# Fitting a helical minibinder to a bacterial helix-two turn-helix protein

An arginine projects from a helix of our target, where a stretch of alanine, leucine and valine gives way to positively charged side chains. That target is an integration host factor-like helix-two turn-helix domain-containing protein from the Terrabacteria group, and we began with a 90-residue minibinder against it.

Target sequence: MALPNFTPEERAKALEKAAQVRKARKELKENIKSGETDPASVLKTRKDDPLVSKMKVKEFLQAIPGIGGAKADKIMHDVDIPGNRRLGGLGIRQAEALLEYLS

Starting binder: SAFVHALVVLAGSFQQAVRGLRSREEAFRIAREFLEEFRQLKKDVAENDEPEQRRALREAGEIMEETRREVARYTGDPRLLREFRELRAQ

Predicted structure:
């Protein structure tokens, strides 16, 4: 099995992009946990912001203070959201139900 | 995902670098650098990625393992076998 030849520049660019995404995701979760960023506002951007759109629903919920893995699972079950669903894949009813839980 | 893409790029770059090897010391140094970076990046890959991303990740891992074994044979150095034997099991 063989992959395309990659230049050193292509390698550096790919690694930097991955680092940027990792940093942005971490900062978003930290801002939610600290209260600096309102999680309901984040959810409302789920169709417009690629970083938010690609975030797993469970990962997003667990960034909220007081919501651990078990509570995140319960919320997702109550709202009928599959365990691997991303925020961008939420339907209108699912998003509204989540917003109600968060209010 | 950026992480899966980075892992694919690393696997291809490692395979390419092995084709250019000139010495056993260089081969060991290069292999250790690529394998460690791959291991670190793999920690950031989210579970339950799309089937195409899972396939790409599996293929990248297979290339990394195949190339690691090639370098281990070339160098005769068992450290690559011991230190990185669970690269895919993570």
């Amino acid at each position: 099995m063989a992959l395309p030849n990659f230049t050193p520049e292509e390698r550096a660019k790919a690694l930097e992009k991955a680092a940027q995404v990792r940093k942005a995701r971490k900062e978003l979760k930290e801002n939610i946990k600290s209260g600096e960023t309102d999680p309901a506002s984040v959810l409302k951007t789920r169709k417009d912001d690629p970083l938010v759109s690609k975030m797993k629903v469970k990962e997003f919920l667990q960034a909220i203070p007081g919501i651990g893995g078990a509570k995140a699972d319960k919320i997702m079950h109550d709202v009928d959201i599959p365990g691997n669903r991303r925020l961008g894949g939420l339907g209108i009813r699912q998003a509204e139900a989540l917003l109600e839980y968060l209010s | 995902s950026a992480f899966v893409h980075a892992l694919v790029v690393l696997a291809g770059s490692f395979q390419q670098a092995v084709r250019g090897l000139r010495s056993r010391e260089e081969a060991f140094r290069i292999a250790r650098e690529f394998l460690e970076e791959f291991r670190q990046l793999k920690k950031d890959v989210a579970e339950n990625d799309e089937p195409e991303q899972r396939r790409a990740l599996r293929e990248a891992g297979e290339i990394m393992e195949e190339t690691r074994r090639e370098v281990a044979r070339y160098t005769g150095d068992p450290r690559l076998l011991r230190e990185f034997r669970e690269l895919r099991a993570q």

The arginine, target R22, formed a salt bridge with D44 in the binder's second helix. The binder's first helix ran along target A14, L15 and A18, while its third met the target's N-terminus. Every structure and binding verdict here was computed, and none was measured.

## 1. A6→K

A6→K likely made a poorer binder than the starting design. This first-helix alanine had rested against target A14, and with lysine there, the complex could not be modelled reliably. A long, charged side chain probably had too little room.

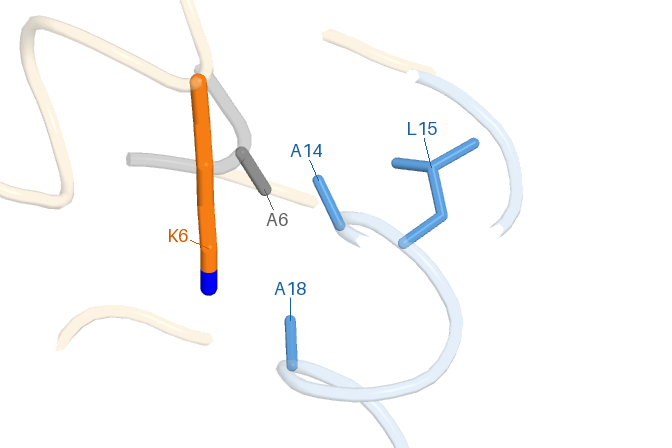
A6→K overlaid on the earlier pose, with the old side chain gray, the new one orange and target A14, L15 and A18 blue. Dashes in these pictures mark polar contacts in a single prediction; the text counts only contacts that most of the models share.

## 2. V8→I

The predicted effect of V8→I on binding was positive, and this mutant became the current lead. Both side chains touched target L3 from the first helix, but isoleucine's extra carbon may have filled that hydrophobic contact better. Elsewhere, binder H5 met target A14, binder Q40 reached target R22, and binder N48 hydrogen-bonded to target R25, while binder E59 left target M1.

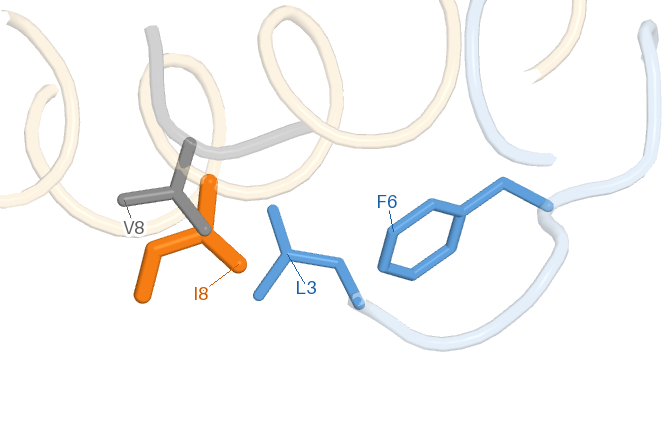
V8→I beside target L3 and F6.

## 3. Q40→E

There was reason to expect weaker binding from Q40→E. The second-helix glutamine had lain against target R22, which glutamate only grazed despite its complementary charge. Binder N48 also lost its hydrogen bonds to target R25 and R86, and binder E50 its salt bridge to the latter.

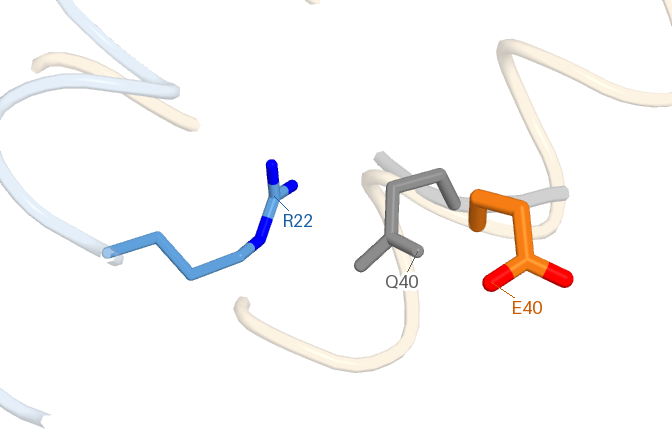
Q40→E beside target R22.

## 4. E59→R

E59→R left the binder's predicted potency about the same. On the third helix, glutamate had no lasting target contact, whereas arginine reached target M1. That extra touch apparently added little, and the current lead stayed.

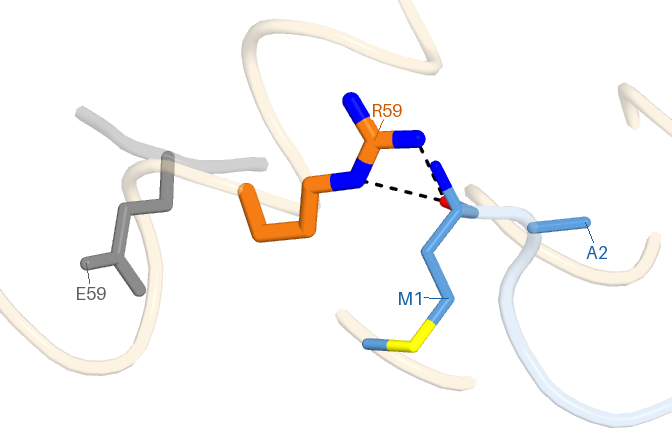
E59→R near target M1 and A2.

## 5. A17→K and E59→R

With A17→K and E59→R, the modelled binder held the target about as firmly as the current lead did. Binder R59 again met target M1, while first-helix position 17 had no stable target partner as alanine or lysine. Neither substitution was kept.

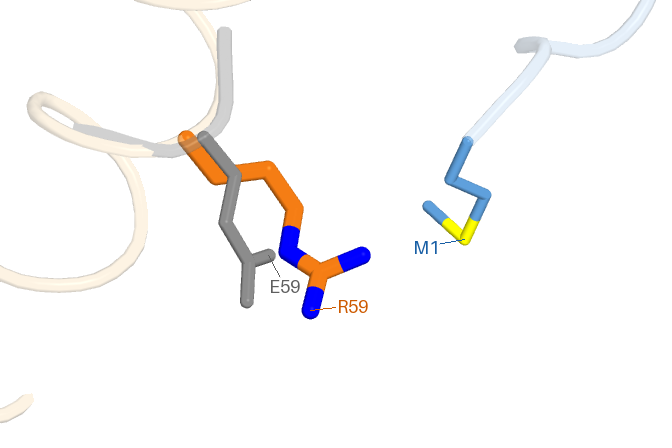
E59→R beside target M1.

## 6. E37→L and L41→Y

E37→L and L41→Y, both in the second helix, likely gave a poorer binder than the current lead. Tyrosine settled against target L15 and A18, which the old leucine had only brushed, but position 37 lost its contact with L15. Binder L10 gained that contact, while binder F34 and D44 drew back from target R11 and R22, respectively. Removing an acid near a basic surface may have hurt, though we cannot separate the two substitutions.

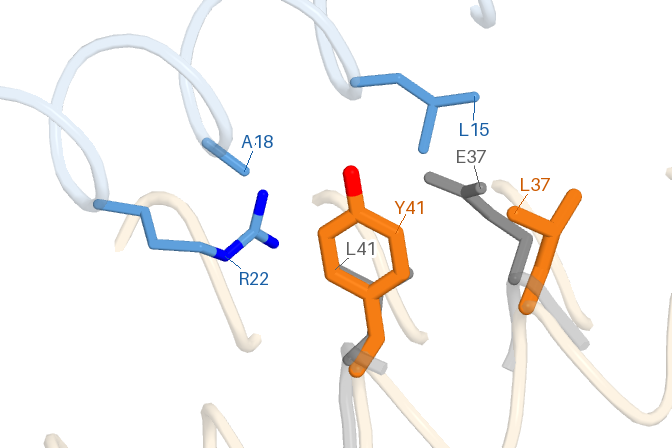
L41→Y and E37→L with target L15, A18 and R22.

## 7. A6→L

A6→L was expected to weaken binding. Leucine touched target L15 and A18 as well as alanine's partner, A14. Why would more contact be worse? As with lysine, the bulk probably kept the binder's first helix from sitting close.

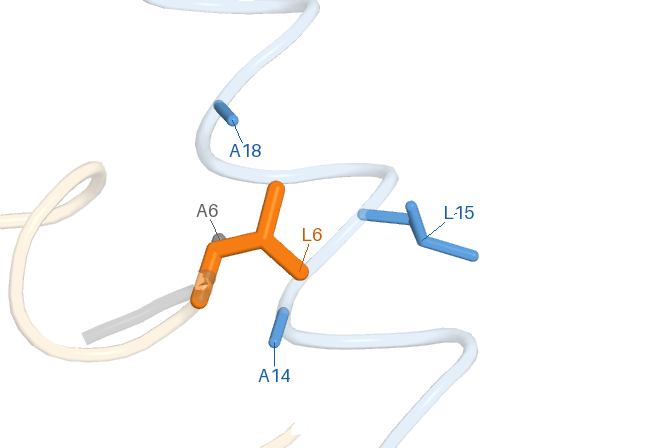
A6→L facing target A14, L15 and A18.

## 8. G20→A

G20→A rendered the binder neither more nor less potent in the prediction. Alanine generally suits a helix better than glycine, but neither engaged the target from this first-helix position. Glycine stayed.

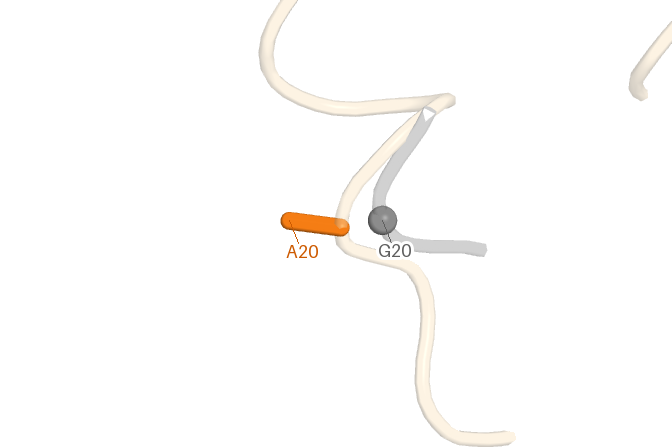
G20→A, with no target residue close enough to draw.

## 9. Q53→E and R54→E

With Q53→E and R54→E, the binder's computed hold was about as firm as before. These third-helix positions made no consistent target contact in either form, and binder H5 slipped off target A14. Extra negative charge here brought no evident benefit and was dropped.

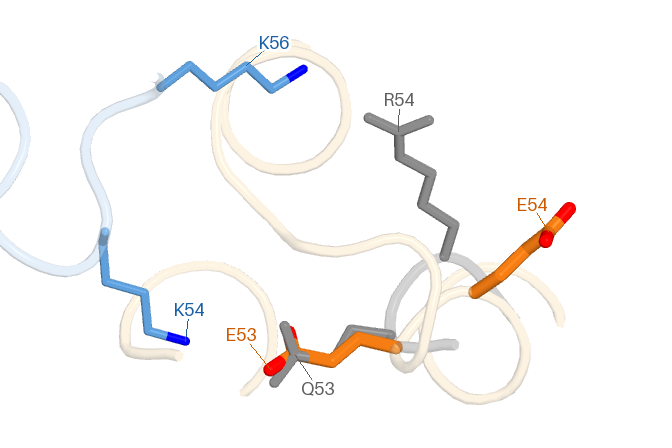
Q53→E and R54→E with target K54 and K56.

## 10. Q15→R

Q15→R gave a mutant likely on par with the current lead. The first-helix glutamine had hydrogen-bonded to the backbone of target L3, whereas arginine only skimmed target M1 and L3. That bond seemed dispensable, although glutamine was retained.

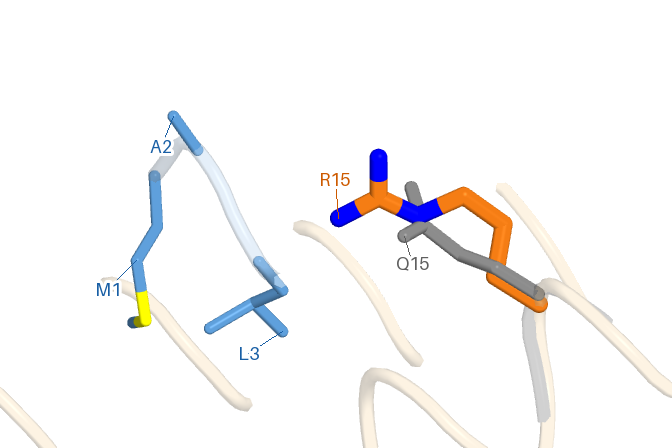
Q15→R near target M1, A2 and L3.

## 11. A2→L

The computed effect of A2→L in the binder was neutral. Near the start of the first helix, leucine leaned on target K17, A18 and V21, which alanine had scarcely reached. However, binder F3 and D44 eased away from target R22, and binder H5 from target A14. Gains and losses may have cancelled, and alanine stayed.

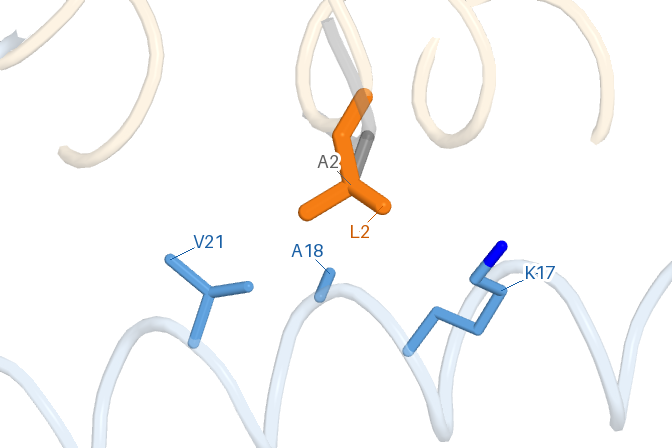
A2→L beside target K17, A18 and V21.

## 12. A2→G and S13→L

There was reason to expect much weaker binding from A2→G with S13→L. Both first-helix positions had made glancing contacts, binder A2 with target K17, A18 and V21, and binder S13 with target F6 and R11. The mutant could not be placed with confidence. Glycine may have loosened the helix, or leucine may have crowded the interface, but neither was tested alone.

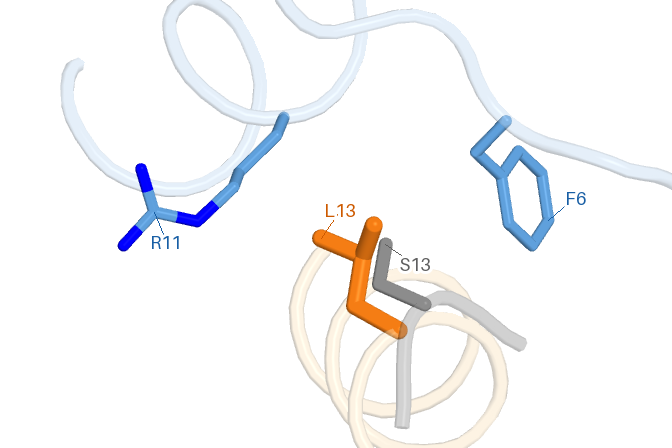
S13→L near target F6 and R11.

## 13. E59→R and R68→Y

E59→R with R68→Y rendered the binder far more potent in the prediction, and both third-helix substitutions entered the current lead. Binder R59 met target M1, while position 68 had no settled target contact before or after. Binder F3 and A6 loosened from target R22 and A14, respectively.

Recall that E59→R alone was neutral. That points to tyrosine, by itself or together with arginine, although the contacts do not explain the gain.

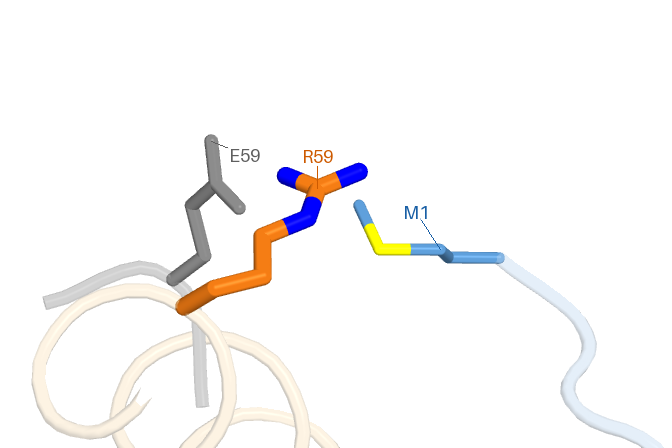
E59→R next to target M1.

## 14. D44→P

With D44→P, the modelled binder held the target far less firmly. Aspartate had lain against target R22 in a salt bridge, and proline hardly reached it. Proline also lacks a backbone amide hydrogen, so it may have distorted the second helix. Consistent with that, binder Q40 and N48 lost contacts with target R22 and R25. Gains elsewhere, including a salt bridge from binder E33 to target R11, did not compensate.

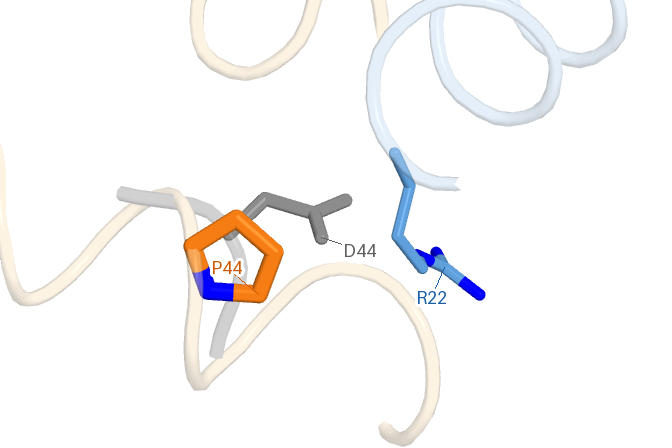
D44→P facing target R22.

## 15. E33→N and E50→D

E33→N with E50→D was likely a match for the current lead, which stayed in place. Second-helix position 33 gave up a faint contact with target R11. In the binder's loop, the shorter acid at position 50 lost the salt bridge to target K54 and only brushed target R86. Neither original contact appeared essential.

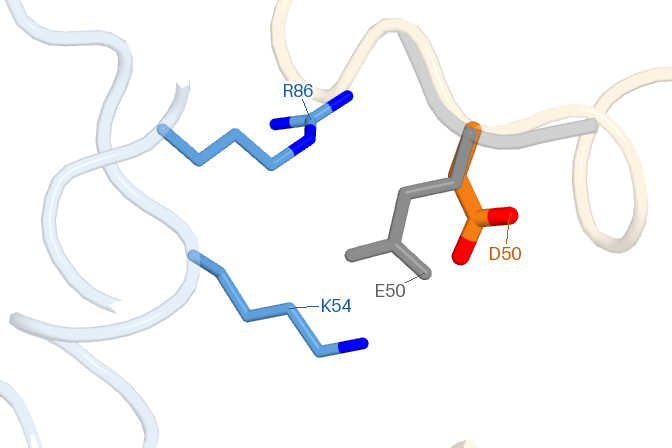
E50→D with target K54 and R86.

## 16. A6→Y

The predicted effect of A6→Y was strongly negative. In the current lead, alanine sat lightly against target A14, L15 and A18, and with tyrosine no dependable arrangement emerged. Charged, aliphatic and aromatic replacements had all fared worse here, suggesting that size was the problem.

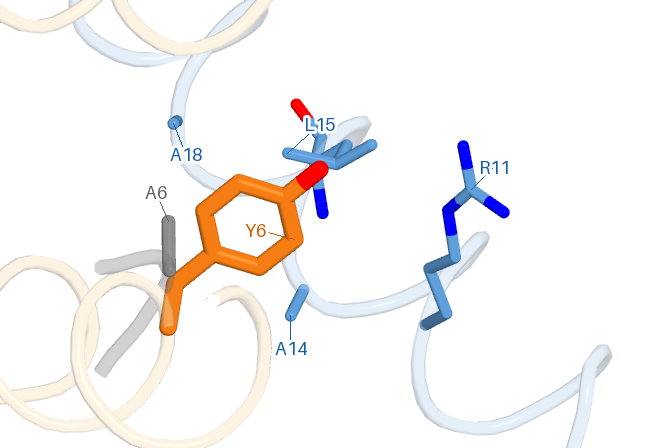
A6→Y overlaid on the earlier pose, with target R11, A14, L15 and A18.

## 17. D44→K

D44→K was expected to make binding far weaker. The second-helix aspartate had paired with target R22, and the lysine mutant yielded no trustworthy complex. Like proline, lysine removed the acid needed for that salt bridge, and it probably added charge repulsion.

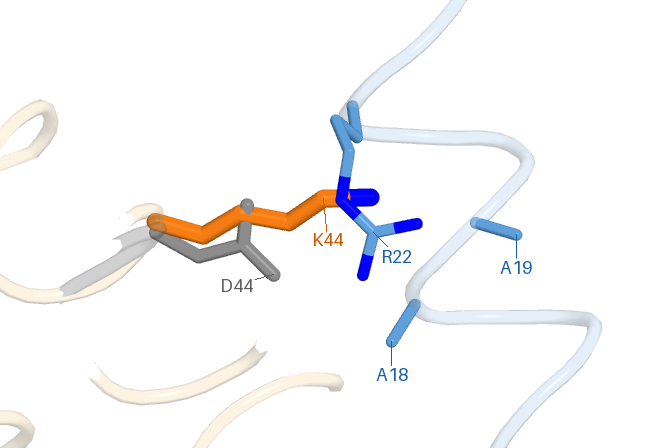
D44→K overlaid on the earlier pose, with target A18, A19 and R22.

## 18. K42→A

K42→A raised the binder's predicted potency and was carried forward. Neither residue made a sustained target contact from this second-helix position, but binder E50 gained a salt bridge with target R25. Alanine may have steadied the helix, or losing a positive charge may have eased the approach to a basic target.

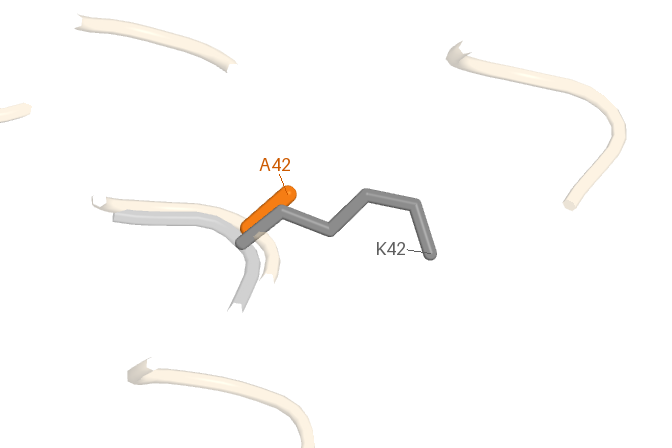
K42→A, with no target residue near enough to show.

## What this target wants

The best design combined V8→I, K42→A, E59→R and R68→Y. It was predicted to bind far better than the start, with a confidently modelled interface.

Final binder: SAFVHALIVLAGSFQQAVRGLRSREEAFRIAREFLEEFRQLAKDVAENDEPEQRRALRRAGEIMEETYREVARYTGDPRLLREFRELRAQ

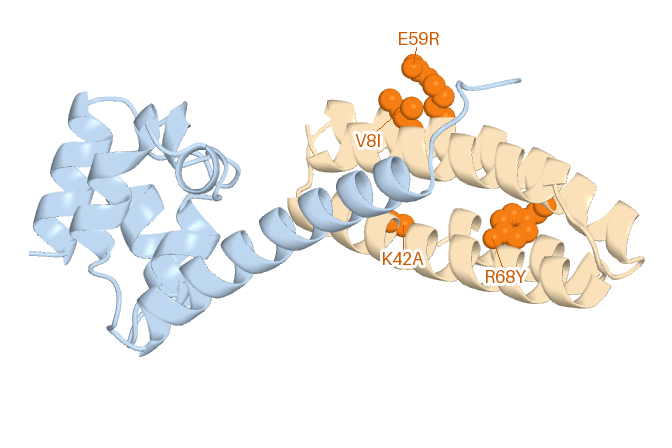
The final complex, with the target pale blue, the binder pale orange and side chains that differ from the start as orange spheres.

So what did the predictions favor? Along the binder's first helix, they favored a close hydrophobic fit: F3 against target A18 and V21, V9 against target F6, R11 and A14, isoleucine at position 8, and a small alanine at position 6. Binder Q15 and Q16 added hydrogen bonds to the target's N-terminal backbone, though Q15 was replaceable.

Along the second helix, they favored aspartate at position 44 and glutamine at position 40, both facing target R22. Binder E47, N48, D49 and E50 offered acidic and polar partners to target R25, K29, K54, K56 and R86, although none was tested alone.

The predictions disfavored bulk at binder position 6, proline or lysine at 44, glutamate at 40, and the pairs E37→L with L41→Y and A2→G with S13→L. Added contact did not reliably help, whereas predicted gains came with changes at binder positions 42 and 68, outside the contact surface.